Mutating a minibinder against a Solanaceae ubiquitin-protein ligase

The starting design was a 91-residue minibinder that paired one strand with a strand of its target, a Solanaceae ubiquitin-protein ligase (possibly a single domain of it). All structures and binding effects here were computed, and experiments might show otherwise.

Target sequence: MEVSTRKPKISSTSTGIDRISSLPDDVLHNILSYLFIFYVVQLSMLSKRWRYVWTTMPYLHFDIDQFYPQRYCDFVIAGRFKDFINWVLISQGDFNKLVQFLLCFDNLFDESTILRWINHVTTRRNVQELVLKFRLGKPFELPYCLVTYRCKF

Starting design: MSVKEELEEDAKELAEELKKKGYDVTKVTSLDVVLEDGIISKLRIIEANGKSYVLARFLDKNGKPLPVRTFIDGDGEVWLWFNIEKYRELQ

Structure prediction before any mutation:
């Protein structure tokens, strides 16, 4: 079964234009919102059009599991994941509004690192929704902090 | 719709999803817990196949809903959705 898209063909006189890359930014952003930002950035290697799409992407979904090659220790993977998140946030700049910041992480990160990212996206990027998924591996007061307003936004 | 009604509806939906996957849903527990600073945590705990699934919503000390939803799945992973835009409106 195929899910029908609502996008009409551009023209019967097409000259070989890449029909996906010619879609409006908001449509591309919605389609790409199903992907972790890591894969969206990889698409940017295909063309300048895709590079522009990722730097304006308002859905930032990060999952540490995409950084687990079998041969690296968890500490190295956590460092690369941290560097990637920092690089994405710096590359996009501080004033573009985010719709959603989603972060799937484990107990390898200290609370101060997580809070620094949360503060950045809530204050500088004006994010609408924050989504966190984590495994309980040590005492971590982040959900209590958010519930009790101890994190000021 | 009230937080209680929303939570009951979400709990029913979760229980139905678990049953569709073949899980034996054995118990659904409703529990309210008063936390520090008077925050009320409203919980629905669904037990299925020897695992616990927890839905949580929160009210502030004045009984006003906080814009955060929490789910703890059967493997102990925590999902948290915080509506920052609504939080700013409450300030």

In the binder's fifth strand, V78, L80 and F82 made backbone hydrogen bonds with target F134, L132 and L130, respectively, and their side chains covered a hydrophobic surface. The binder's second helix followed, setting I84, Y87 and R88 against the target. Binder E36, F58 and L66 met the target stretch from Y144 to R150. This design was the first template, meaning the best design so far, from which each variant was made and against which it was judged.

1. E77N, V78A and Y87W were combined. E77 had formed a salt bridge with target R135, V78 had touched target F134 and L136, and Y87 had touched target Y149 and F153. The variant was predicted to be neutral and was not kept. N77 hydrogen-bonded to R135, A78 retained both neighbours, and W87 retained only Y149. Gains and losses may have cancelled.

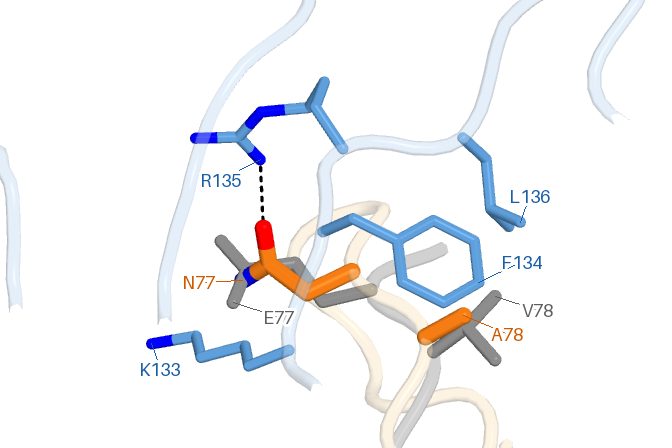
V78A and E77N near target K133, F134, R135 and L136, with old side chains gray, new ones orange and target residues blue. The close-ups each come from a single predicted structure, whose polar contacts are dashed; the text goes by what most predictions agree on, which may be fewer bonds.

2. F58I replaced a ring in the third strand that rested on target V147. It was predicted to be strongly deleterious. No reliable binding pose emerged, suggesting that the shorter, branched isoleucine could not fill the ring's place in the interface or the binder's fold.

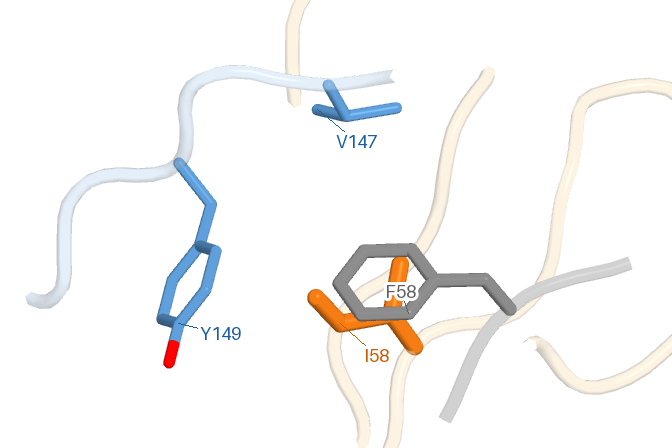
F58I beside target V147 and Y149.

3. L66M, V78R and L90K changed a loop contact with target Y149, the strand contact with target F134 and L136, and a helix position with no steady partner. Together they were predicted to be strongly deleterious, leaving the binder's placement uncertain. A charge at hydrophobic position 78 was a plausible cause, though not an isolated one.

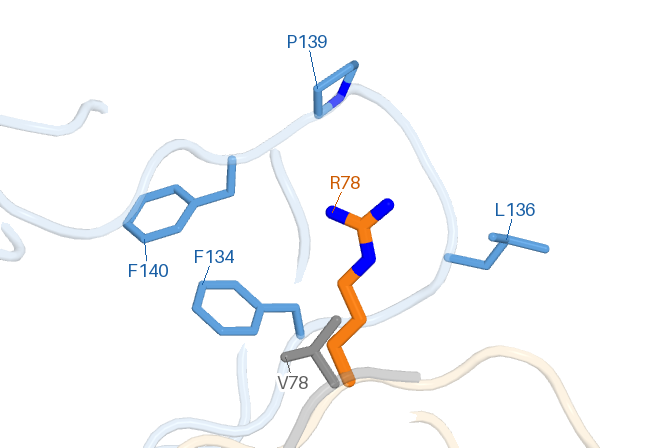
V78R among target F134, L136, P139 and F140.

4. W79L shrank a fifth-strand side chain that lay against target K133. The mutation was predicted to be deleterious. Leucine still reached K133, but the broad indole may have covered the lysine's aliphatic stem better.

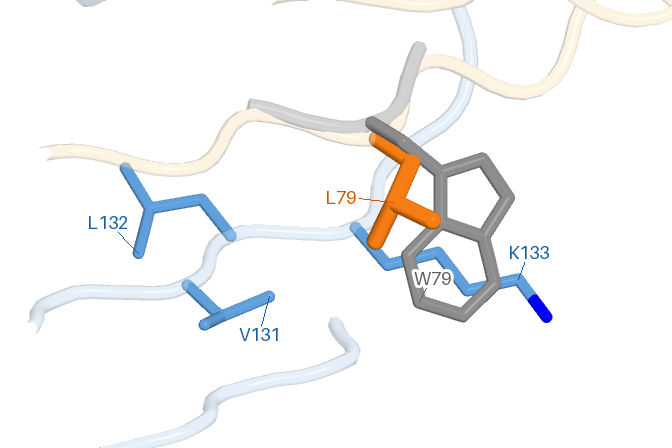
W79L beside target V131, L132 and K133.

5. Y87R, R88Q and L90N all fell in the second helix. Y87 had contacted target Y149 and F153, R88 had hydrogen-bonded to target T122, V127 and N126, and L90 had no steady partner. The set was predicted to be strongly deleterious. With no dependable pose to inspect, the loss of aromatic packing and arginine hydrogen bonds could only be suspected.

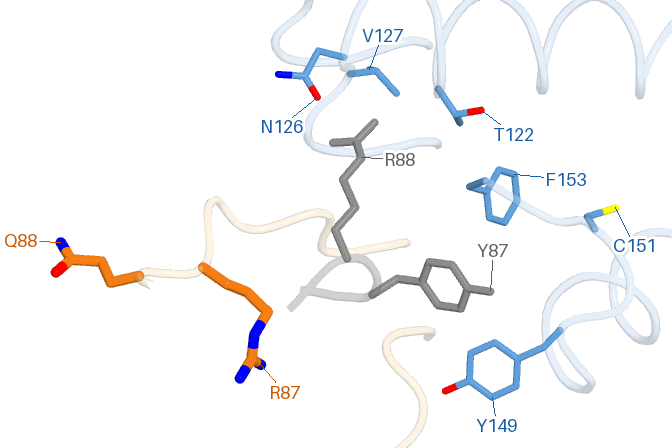
Y87R and R88Q laid onto the template's pose, near target T122, N126, V127, Y149 and F153.

6. V68F, W81Y and I84L were made together. V68 had grazed target V147, W81 had covered target V131, and I84 had nestled among target T122, V127 and L130. This variant was predicted to be strongly deleterious and could not be placed with confidence. Crowding at 68 or a poor fit at 84 was possible, but the effects could not be separated.

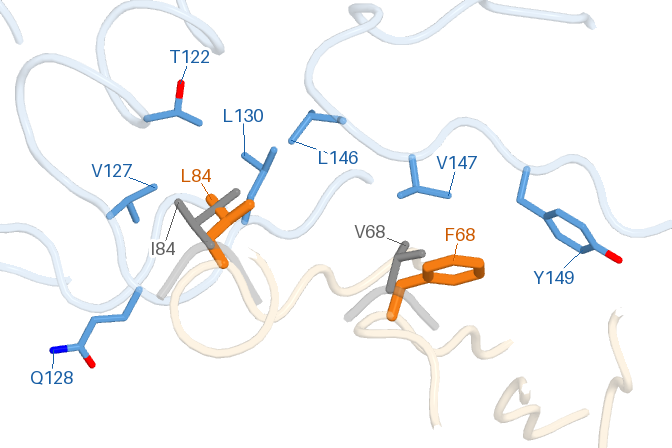
I84L and V68F near target T122, V127, L130, L146 and V147.

7. L31K put a charge at a first-strand position with no steady target contact. It was predicted to be beneficial and entered the template. Lysine made no steady contact either, and binder I84 lost its contact with target V127, so the interface did not explain the gain.

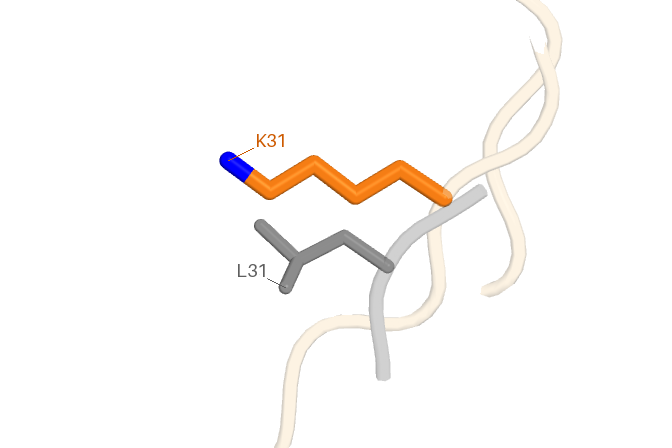
L31K, with no target residue close enough to draw.

8. R88G removed the helix side chain that hydrogen-bonded to target N126 and the backbone of target T122 and V127. The change was predicted to be deleterious. Glycine made no lasting contact, and the backbone bond between binder G76 and target L136 also disappeared. The lost bonds probably mattered, as may glycine's low helix propensity.

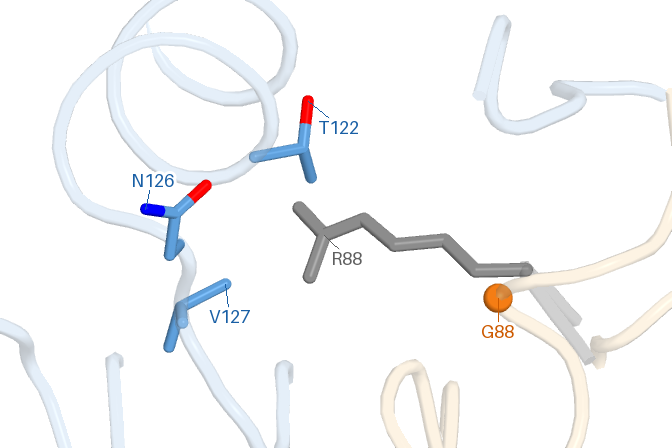
R88G beside target T122, N126 and V127.

9. E36Q, D37E and F82Y came next. E36 had hydrogen-bonded to target Y144, D37 had brushed target T148, and F82 had packed against target L130, L146 and F153. The combination was predicted to be deleterious. Q36 stayed on Y144, and E37 just reached target R150. Y82 hydrogen-bonded to the L146 backbone but packed only against L130, hinting that a hydroxyl suited this hydrophobic site poorly.

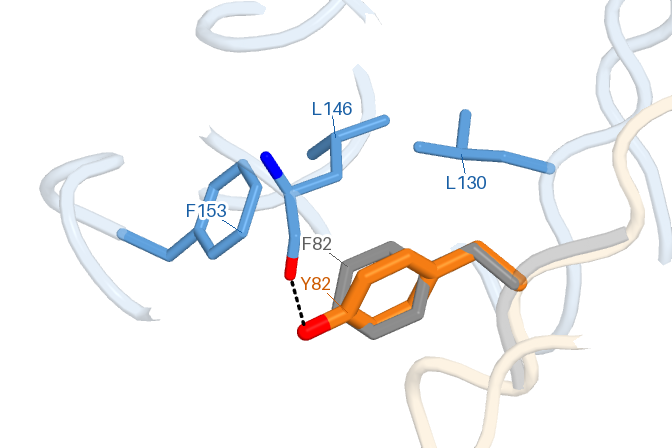
F82Y among target L130, L146 and F153.

10. D37F, V78W and L90Y introduced three aromatic residues. D37 had skimmed target T148, V78 had sat on target F134 and L136, and L90 had lacked a steady contact. Their joint effect was predicted to be deleterious. F37 reached target R150, Y90 reached target Y149 and W78 kept its neighbours, but binder G76 lost its backbone bond to L136. Bulk at 78 may have lifted that end of the strand.

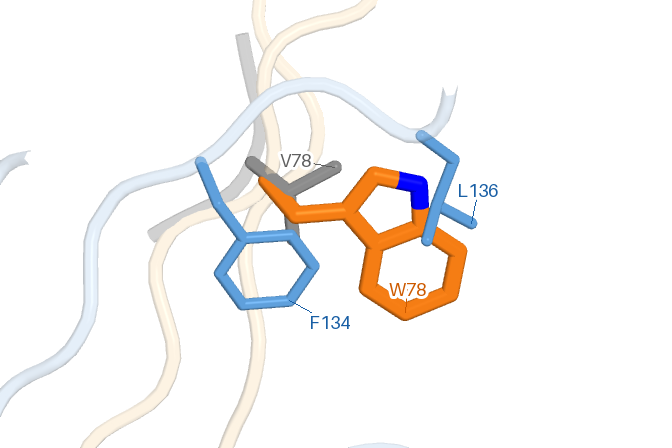
V78W beside target F134 and L136.

11. V78L, made alone, added one carbon to the side chain on target F134 and L136. It was predicted to be deleterious. Leucine kept the backbone bond and even reached target P143, so lost contacts were not the explanation. The paired strands may have sat more comfortably with a compact residue here.

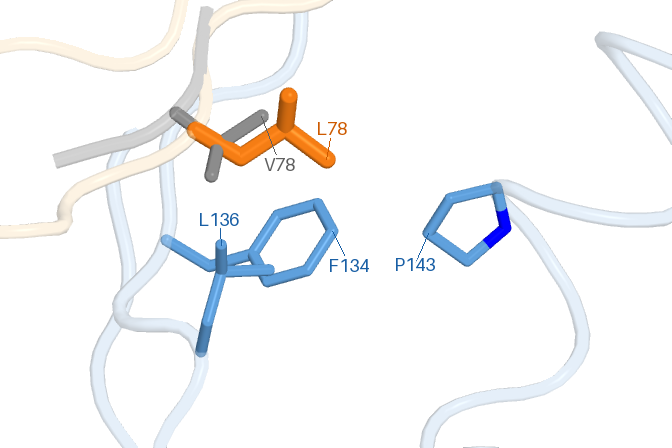
V78L among target F134, L136 and P143.

12. E36R reversed the charge of the first-strand residue that lay against target Y144 and hydrogen-bonded to it. The reversal was predicted to be neutral, and the template was unchanged. Arginine kept the packing and made a backbone hydrogen bond to Y144, suggesting that the sign of the charge mattered little.

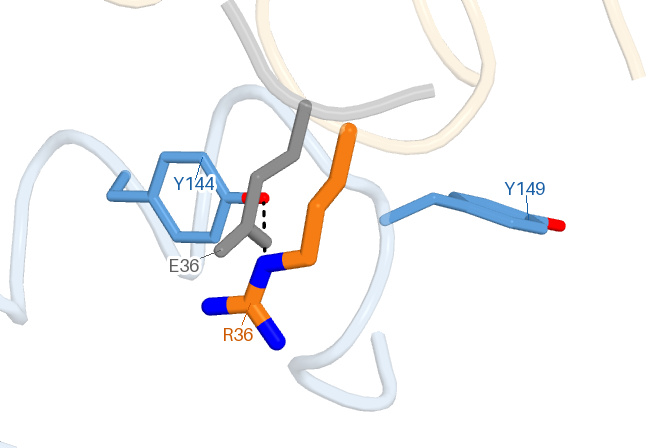
E36R near target Y144 and Y149.

13. E36I placed a branched hydrophobic residue at the same contact with target Y144. It was predicted to be strongly deleterious. Isoleucine scarcely reached the tyrosine and made no hydrogen bond to it. The site seemed to prefer a long, flexible side chain, since glutamate, glutamine and arginine had all maintained the packing.

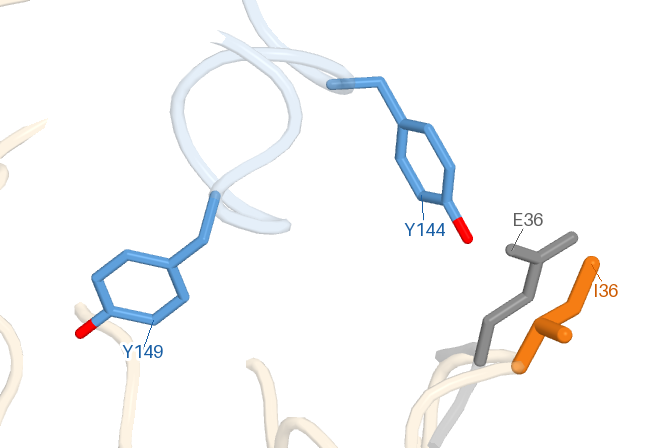
E36I near target Y144 and Y149.

14. F82I exchanged the ring against target L130, L146 and F153 for a smaller aliphatic group. The variant was predicted to be beneficial and became the template, retaining L31K. I82 gave up F153 but kept the other two and the strand pairing. Among several polar contacts that shifted, binder Y87 gained a hydrogen bond to the L146 backbone and binder E85 a salt bridge with target K97. A smaller, strand-favoring residue may have let the adjoining helix settle better.

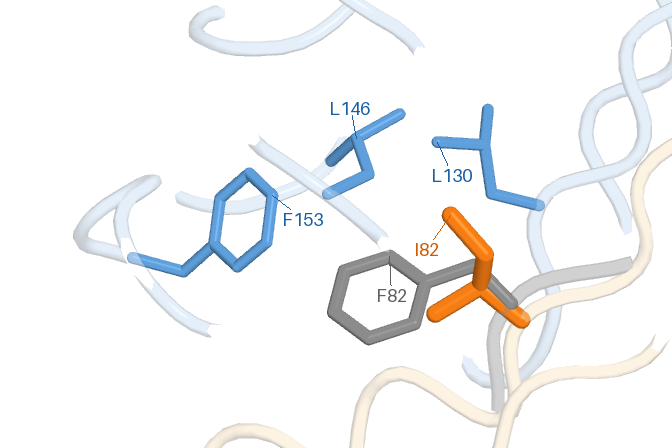
F82I among target L130, L146 and F153.

15. D37E lengthened a loop residue that now formed a salt bridge with target R150. The mutation was predicted to be neutral and was set aside. E37 only brushed R150, a loss perhaps offset by a new contact between binder Y87 and target C151.

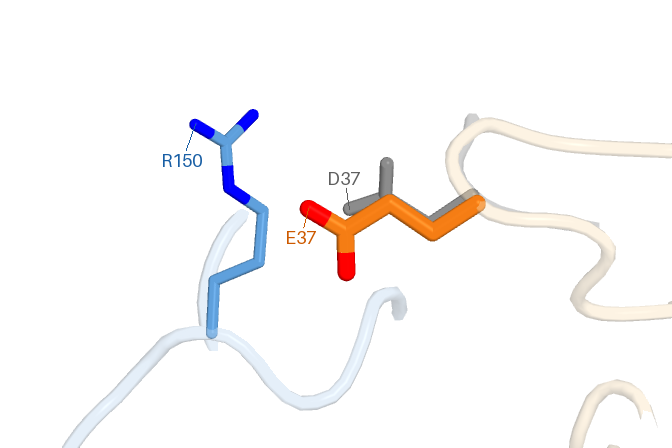
D37E beside target R150.

16. L80T altered the middle of the paired strand, where leucine touched target L132 and P143. It was predicted to be deleterious. Threonine preserved the backbone bond but lost both side-chain contacts, probably being too short and polar for this surface.

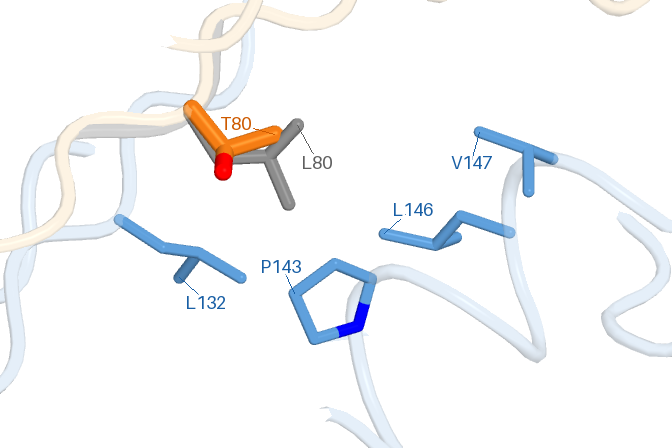
L80T near target L132, P143, L146 and V147.

17. E77F, V78A and I84M were combined. E77 had touched target K133 and paired with target R135, V78 had met target F134 and L136, and I84 had contacted target T122, V127, L130 and F153. The variant was predicted to be beneficial, and all three mutations were carried forward. F77 traded the salt bridge for packing across K133, F134 and R135, while A78 and M84 kept their predecessors' partners. Better nonpolar fit was a likely reason, but no single mutation could be credited.

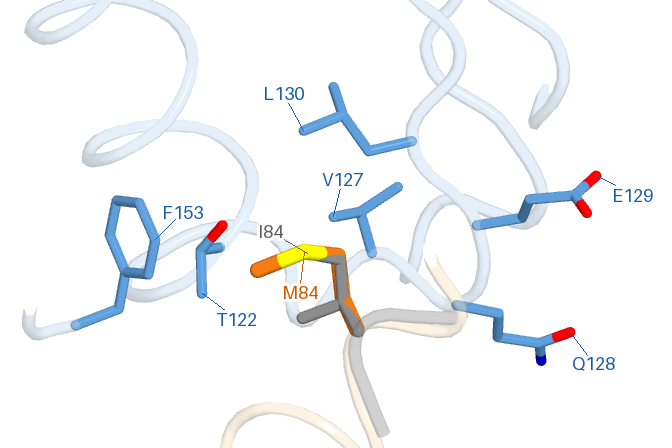
I84M among target T122, V127, Q128, L130 and F153.

18. L43F enlarged a second-strand residue with no steady target contact. It was predicted to be neutral and was not adopted. Phenylalanine likewise found no steady partner, and binder I39 lost its contact with target T148 at no apparent cost.

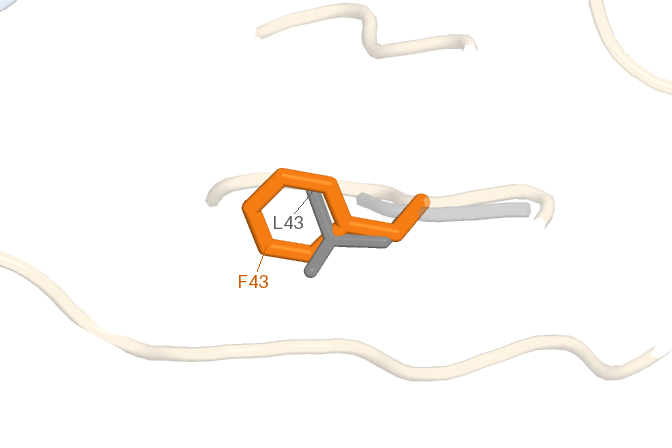
L43F, with no target residue near enough to show.

The best design was variant 17, carrying L31K, E77F, V78A, F82I and I84M. Relative to the start, these were together predicted to be strongly beneficial, and the interface was modelled with confidence.

Final design: MSVKEELEEDAKELAEELKKKGYDVTKVTSKDVVLEDGIISKLRIIEANGKSYVLARFLDKNGKPLPVRTFIDGDGFAWLWINMEKYRELQ

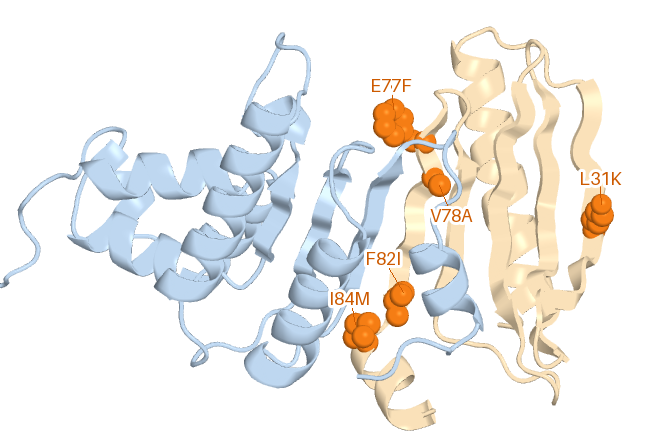
The final complex, with the target pale blue, the binder pale orange and side chains that differ from the start as orange spheres.

Against this target, the predictions favored a binder strand whose positions 76, 78, 80 and 82 paired with the backbone of target L136, F134, L132 and L130. Hydrophobic fit seemed to count for more than bulk, with alanine or valine at 78, leucine at 80 and isoleucine at 82. The strand's other face ended up aromatic, with F77, W79 and W81 over target V131 to R135, although only position 79 was tested alone. Around the strand, the predictions favored phenylalanine at 58 on target V147, a long, flexible residue of either charge at 36 on target Y144, and arginine at 88 reaching the backbone of target T122. Methionine or isoleucine at 84 and an aromatic residue at 87 completed the helix's packing, and lysine was preferred to leucine at 31, outside the interface. The predictions argued against isoleucine at 36 or 58, larger residues at 78, leucine at 79, a short polar residue at 80 and removal of the side chain at 88.